Minibinder design against an SRPBCC family protein

The target, an SRPBCC family protein from an Alteromonadaceae bacterium: MKLKMSACIDAPKEKVWAVLANVENVNLWIAPIISAHCEGDTRKGVGTVRVCKLKGNMTVQEKWIEWNEGHSYTYQAFGAPLVKKAINTWSIKSVNGKALLTTESTVELKGKVFGKLLEPLMLLVSKRMGADSLAAIKYLIETGQPYAKKFSTLPRVLSAC

The starting binder, 63 residues in three helices: MSDSELLIDFAWDEFLEYAKKNGIDLDDPSYSEDDFLDFVFVHYFSSEDALIELVARALRRQQ

Predicted complex (target, then binder):
Amino acid sequence: MKLKMSACIDAPKEKVWAVLANVENVNLWIAPIISAHCEGDTRKGVGTVRVCKLKGNMTVQEKWIEWNEGHSYTYQAFGAPLVKKAINTWSIKSVNGKALLTTESTVELKGKVFGKLLEPLMLLVSKRMGADSLAAIKYLIETGQPYAKKFSTLPRVLSAC
Amino acid sequence: MSDSELLIDFAWDEFLEYAKKNGIDLDDPSYSEDDFLDFVFVHYFSSEDALIELVARALRRQQ
Repeated sequence: MKLKMSACIDAPKEKVWAVLANVENVNLWIAPIISAHCEGDTRKGVGTVRVCKLKGNMTVQEKWIEWNEGHSYTYQAFGAPLVKKAINTWSIKSVNGKALLTTESTVELKGKVFGKLLEPLMLLVSKRMGADSLAAIKYLIETGQPYAKKFSTLPRVLSAC
Repeated sequence: MSDSELLIDFAWDEFLEYAKKNGIDLDDPSYSEDDFLDFVFVHYFSSEDALIELVARALRRQQ
């Protein structure tokens, strides 16, 4: 299962990166994250480990496997039910003085038959949560304030600048 | 019905029962889709056993 989504943010690339690089503050913009903290003293770069508490009493651990300062990073996620492999990349491009923020996720489920049956439902949920998260980070960066209501009440963001 | 929509349709029918029991107004479109996807995440995606049982119940209904 693969998902790629983008938002155009009316801010310089550096302002978007400052928010992405603050990896413990993702509850302000990633649905469905309730809280996040990094293990140990590392807060950036390859080998950083973040623990997230999600809705429904679920805990996931995320480990950075790529970190391109100012541009992109990739982490692998562990602990989601029936998930064999989960990888997510966040990347930024400058476009006409604005920033194009892209998330790209790859999720492989345990069991081929189970995976085929579950993927349409998982994709539906993941698309909504991805859209909500992109809308929330756009609001956070452009206004300087976290969005205090359900992220689903934000306008859907365009994929191009 | 196609296999690609089997679990979506089954989960929706389970959400309709949940909404009735919990007084969720499904005539308000600002809540119904959001509430459905939140229900799916919280009730099924947080547990391996819940996901396995969802698939099992959906397949049994199809028979």

The site centers on a hydrophobic helical stretch of the target: F114, L117, L118, P120, L121, M122, L124, V125 and M129. Around it lie the target's P32, L54 to M58, P81 and L82, and the charged K55, K110, R128, D132 and K150. Binder helix 2 runs across the middle, helix 1 meets target L117 to L124, and helix 3 reaches target L82 and F114. All structures and outcomes here come from computation, not experiment.

Each mutant is compared with the current lead, initially the starting binder. Swaps are always in the binder.

1. L51S is predicted to be harmless. In helix 3, leucine rests against target P81 and L82, while the smaller, polar serine keeps only L82. A large hydrophobic group seems unnecessary here. The lead is unchanged.

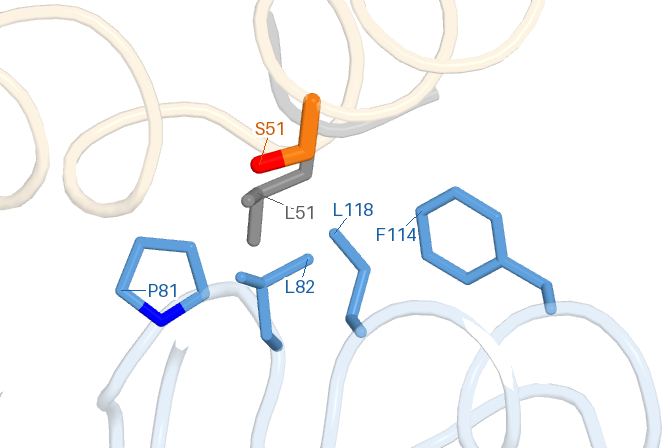
L51S beside target P81, L82, F114 and L118, with the old side chain gray, the new one orange and target residues blue. Dashes in these pictures mark polar contacts in a single prediction; the text follows the consensus of the predictions, so the two can differ.

2. F45H is predicted to diminish binding sharply and is dropped. The helix 2 phenylalanine lies against target L121, M122 and V125, of which histidine retains only M122. Binder E48 also loses its salt bridge to target K110. A polar ring is probably a poor match for this greasy surface.

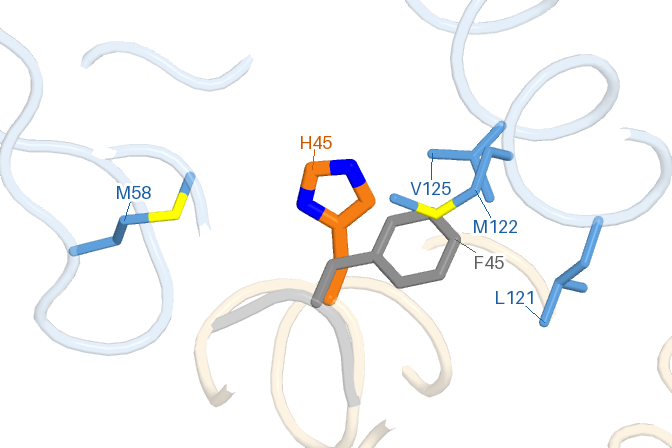
F45H with target M58, L121, M122 and V125.

3. L6E/E33K/L37Q/L54I is far less likely to bind, by the model, and is discarded. K33 gives up a salt bridge to target R128 and brings a like charge near it. Q37 gains a hydrogen bond to target D132 but loses leucine's contact with target L124. Binder positions 6 and 54 only graze the target beforehand. Charge reversal and weaker hydrophobic packing are both plausible causes, but the swaps cannot be separated.

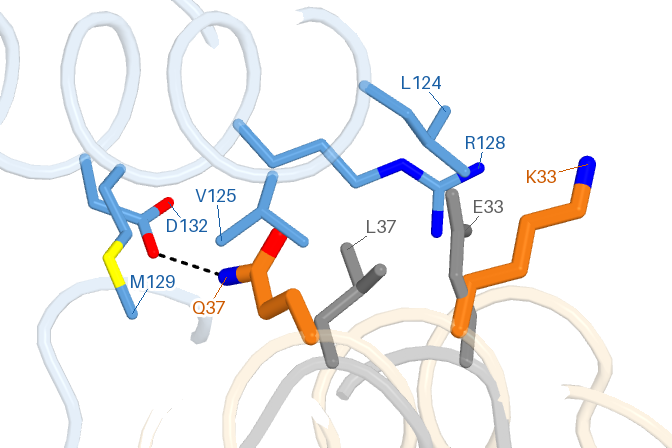
L37Q and E33K with target L124, V125, R128, M129 and D132.

4. L7F/V40P/F41I/I52K is predicted to be severely damaging and is not kept. The model cannot place this mutant reliably, so only the old contacts offer clues. Binder F41 reaches target P32, L54, K55, M58, V125 and M129, a span isoleucine would struggle to cover. Proline may disrupt helix 2 where V40 meets target L121 and V125. The other swaps add bulk beside target L117 and L118 and a charge beside target F114. No one swap can be blamed.

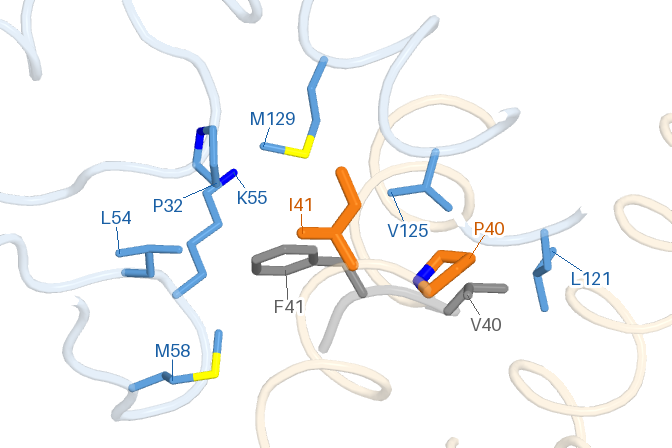
F41I and V40P with target P32, L54, K55, M58, L121, V125 and M129.

5. F45M is predicted to be tolerated, leaving the lead as it is. Methionine loses target L121 but holds M122 and V125. The salt bridge from binder E48 to target K110 disappears, as with histidine, so that loss alone is unlikely to explain mutant 2. The comparison suggests that position 45 needs hydrophobic bulk more than a ring.

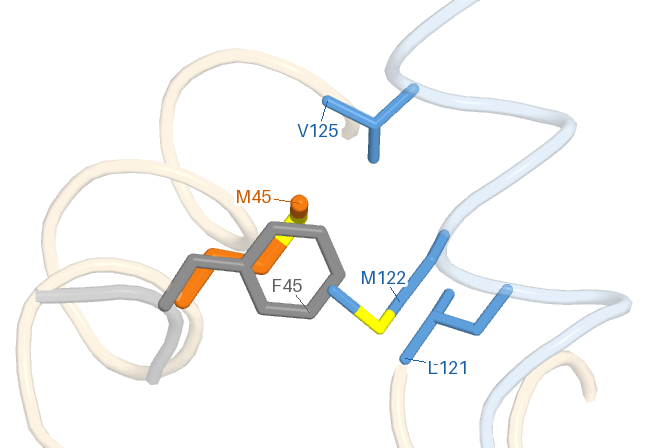
F45M with target L121, M122 and V125.

6. I8Y/E33D/F36R/L54V is predicted to be very harmful and is set aside. No dependable pose emerges. In the lead, I8 fits against target P120, L121 and L124, where tyrosine may be too large. Aspartate shortens the reach toward target R128, and arginine puts a charge at a position bordering target L124. Binder L54 only brushes target L121. Which swap matters most is unresolved.

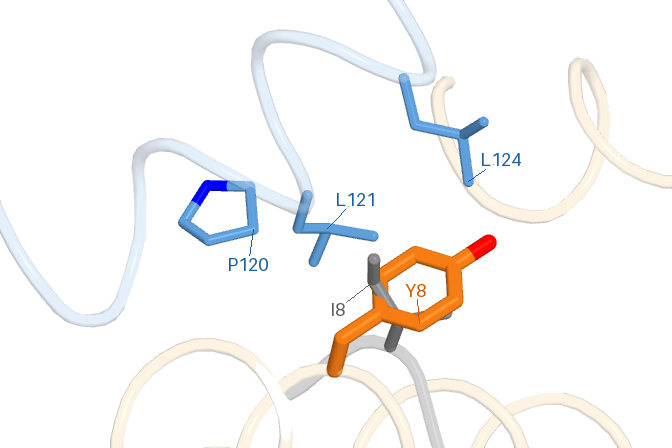
I8Y, laid onto the earlier design's pose, with target P120, L121 and L124.

7. Y31Q is predicted to boost binding and becomes the current lead. The helix 2 tyrosine has no lasting contact with the target, and glutamine just brushes target K150. A flexible polar side chain may suit this charged edge, but so light a contact does not explain the gain.

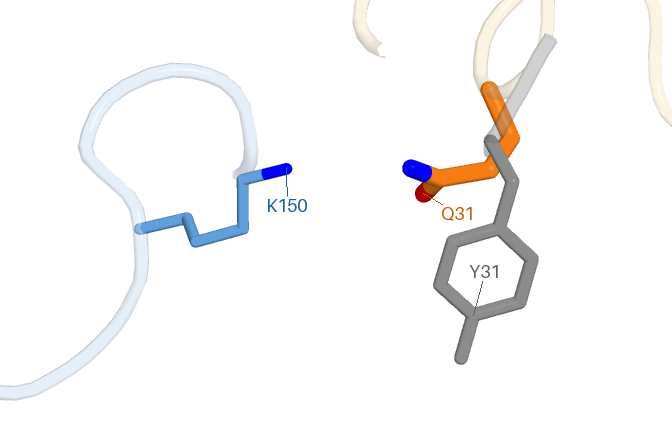
Y31Q with target K150.

8. V42E makes no real difference to predicted binding and is not adopted. Valine's contact with target G56 gives way to a glancing approach to target K55, with no salt bridge from the new glutamate. Elsewhere, binder D38 pairs with target K150, and binder E48 gains contacts with target P81 and the L82 backbone. Position 42 appears permissive.

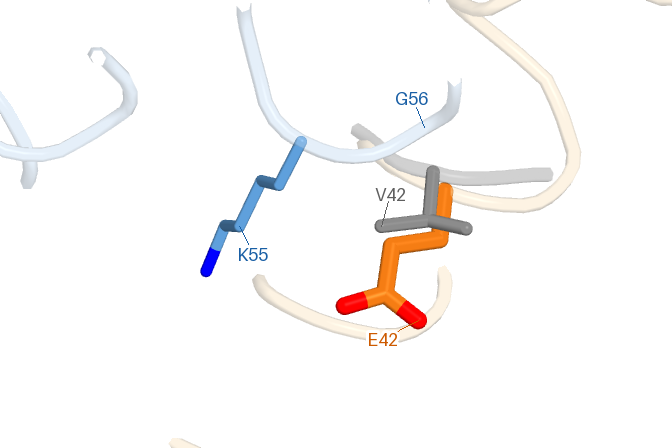
V42E with target K55 and G56.

9. D38L is harmless in the model, and the current lead stays. The salt bridge to target K55 goes, and leucine only skims target K55 and M129. Binder Q31 gains hydrogen bonds to target S152. Either these compensate or the salt bridge contributes little.

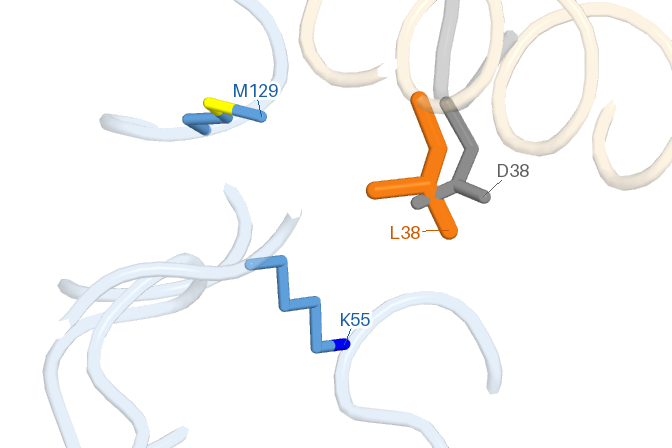
D38L with target K55 and M129.

10. L54K leaves the binder about as likely to bind, by the model, and is not carried forward. This helix 3 leucine grazes target L121, while lysine makes no sustained contact. The position seems peripheral, which hints that other swaps drive the outcomes of mutants 3 and 6.

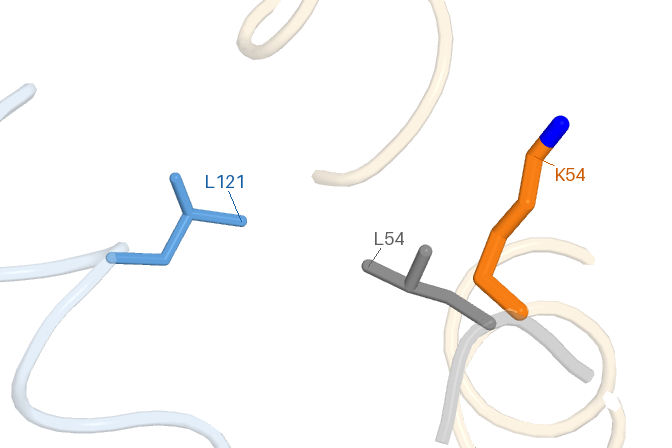
Binder L54K with target L121.

11. H43N/A50K/L51S/I52Y is predicted to be advantageous, and all four swaps join Y31Q in the current lead. Isoleucine 52 touches target F114, whereas the larger tyrosine spans both F114 and L82. S51 again lets go of target P81, and positions 43 and 50 have no steady target contact before or after. Binder F45 now reaches target L82 and binder F36 settles on target L121, although E33 loses its salt bridge to target R128. With L51S neutral in mutant 1, the tyrosine's wider coverage is a reasonable explanation, but I52Y is never tested alone.

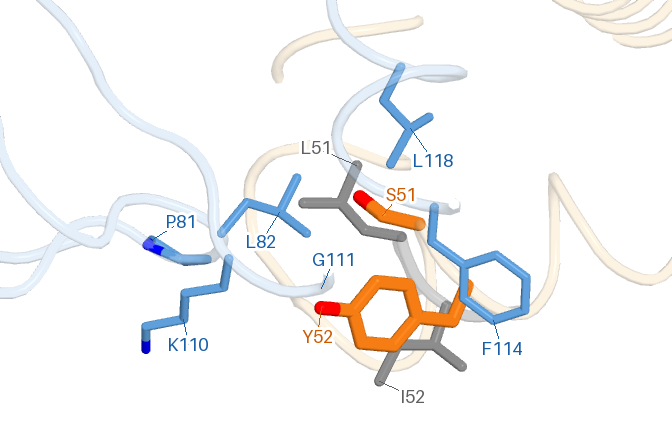
I52Y and L51S with target P81, L82, K110, G111, F114 and L118.

12. For D34L, the prediction is little change, so aspartate stays. It forms salt bridges with target R128 and K150 and a hydrogen bond with S152, but sits near the like-charged target D132. Leucine simply lies against R128 and S152, and binder D35 loses its pairing with target K150. Relief of repulsion and nonpolar contact may offset the lost polar bonds.

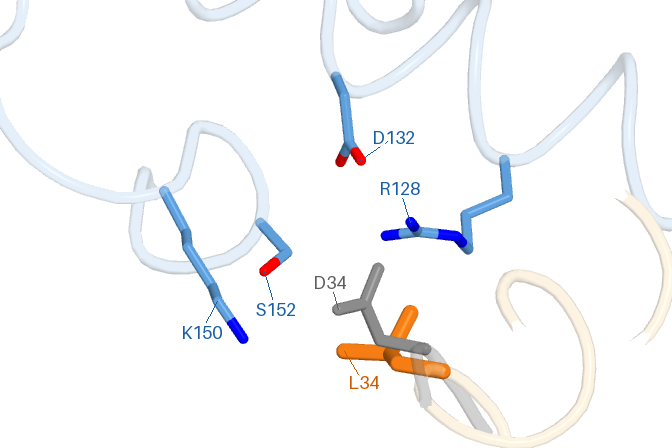
D34L with target R128, D132, K150 and S152.

13. D3A is predicted to be tolerated and does not displace the current lead. Both side chains make only slight contact with target L117 from the start of helix 1, so the charge appears to matter little.

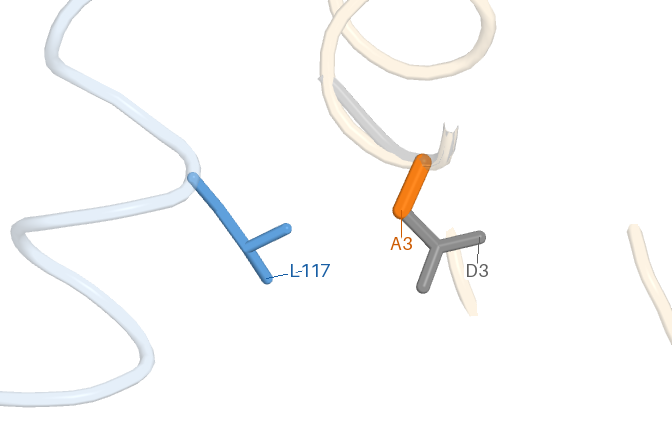
D3A with target L117.

14. F36M is predicted to be harmful, and phenylalanine is retained. The ring rests on target L121, while methionine makes no stable target contact. Helix 1 contacts change too: binder L7 and A11 pick up target L121, while S4 and L7 lose interactions with target L117. The ring may both cover L121 and brace helix 1. A swap that is neutral in the model at position 45 thus does not transfer to 36.

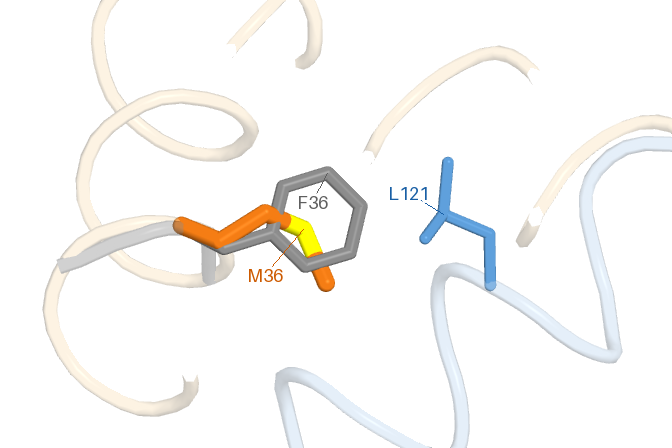
F36M with target L121.

15. D3G/F45Y/S51G/Y52F is much less likely to bind, by the model, and is rejected. Y45 keeps target M122 but loses L82, L121 and V125, echoing histidine and suggesting that a polar group is unwelcome there. The glycines make only faint contacts and may loosen their helices. F52 broadens its reach to target K110, G111 and L118 without rescuing the mutant. F45Y is a likely contributor, though it is not isolated.

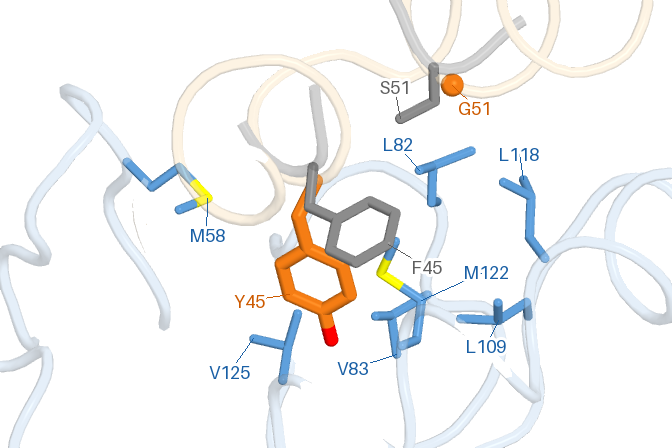
F45Y and S51G with target M58, L82, V83, L109, L118, M122 and V125.

16. L7V is predicted to be helpful and becomes the current lead. Leucine presses on target L117 and L118, while valine only lightly touches these and L121. Binder S4 trades its hydrogen bond to the target L117 backbone for packing on that residue. Binder V55 also gains target L117, and Y52 gains target G111. The smaller side chain may let its neighbors seat more closely.

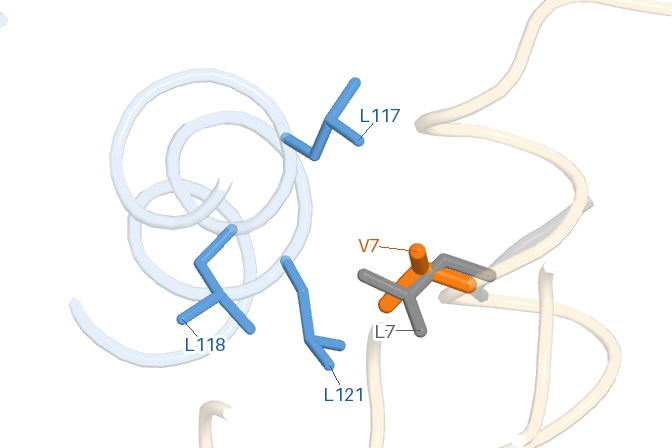
L7V with target L117, L118 and L121.

The best design overall is mutant 16, which carries L7V/Y31Q/H43N/A50K/L51S/I52Y. It has a confidently modelled interface and is predicted to be far more likely to bind than the start.

Its sequence: MSDSELVIDFAWDEFLEYAKKNGIDLDDPSQSEDDFLDFVFVNYFSSEDKSYELVARALRRQQ

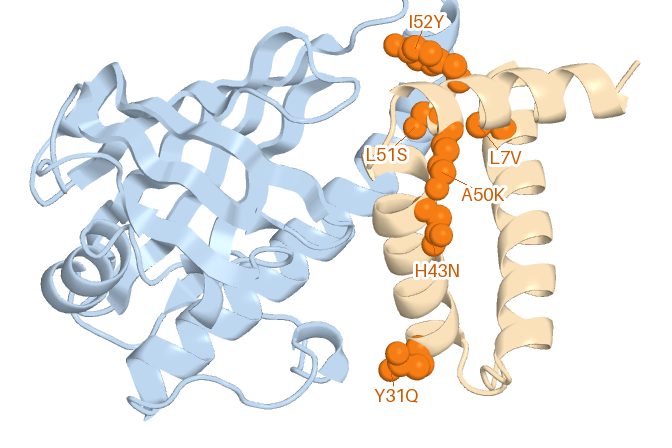
The final complex, with the target pale blue, the binder pale orange and side chains that differ from the start as orange spheres.

The predictions favor a hydrophobic helix 2 face against target L121 to M129. Binder position 45 needs a large nonpolar side chain, phenylalanine or methionine, and position 36 prefers phenylalanine to methionine. Binder I8, L37, V40 and F41 complete this core and are sensible to keep, although they are changed only in combinations. At the flanks, the model favors valine at 7, glutamine at 31 and, as part of a group of swaps, tyrosine at 52 across target L82 and F114.

Binder positions 3, 34, 38, 42, 51 and 54 each accept a change in character, and the salt bridges from 34 and 38 appear individually dispensable. The clearest thing to avoid is a polar ring at 45. On weaker evidence from combined swaps, the predictions also argue against proline or glycine within the helices, polar or charged groups on the hydrophobic face, and a positive charge facing target R128.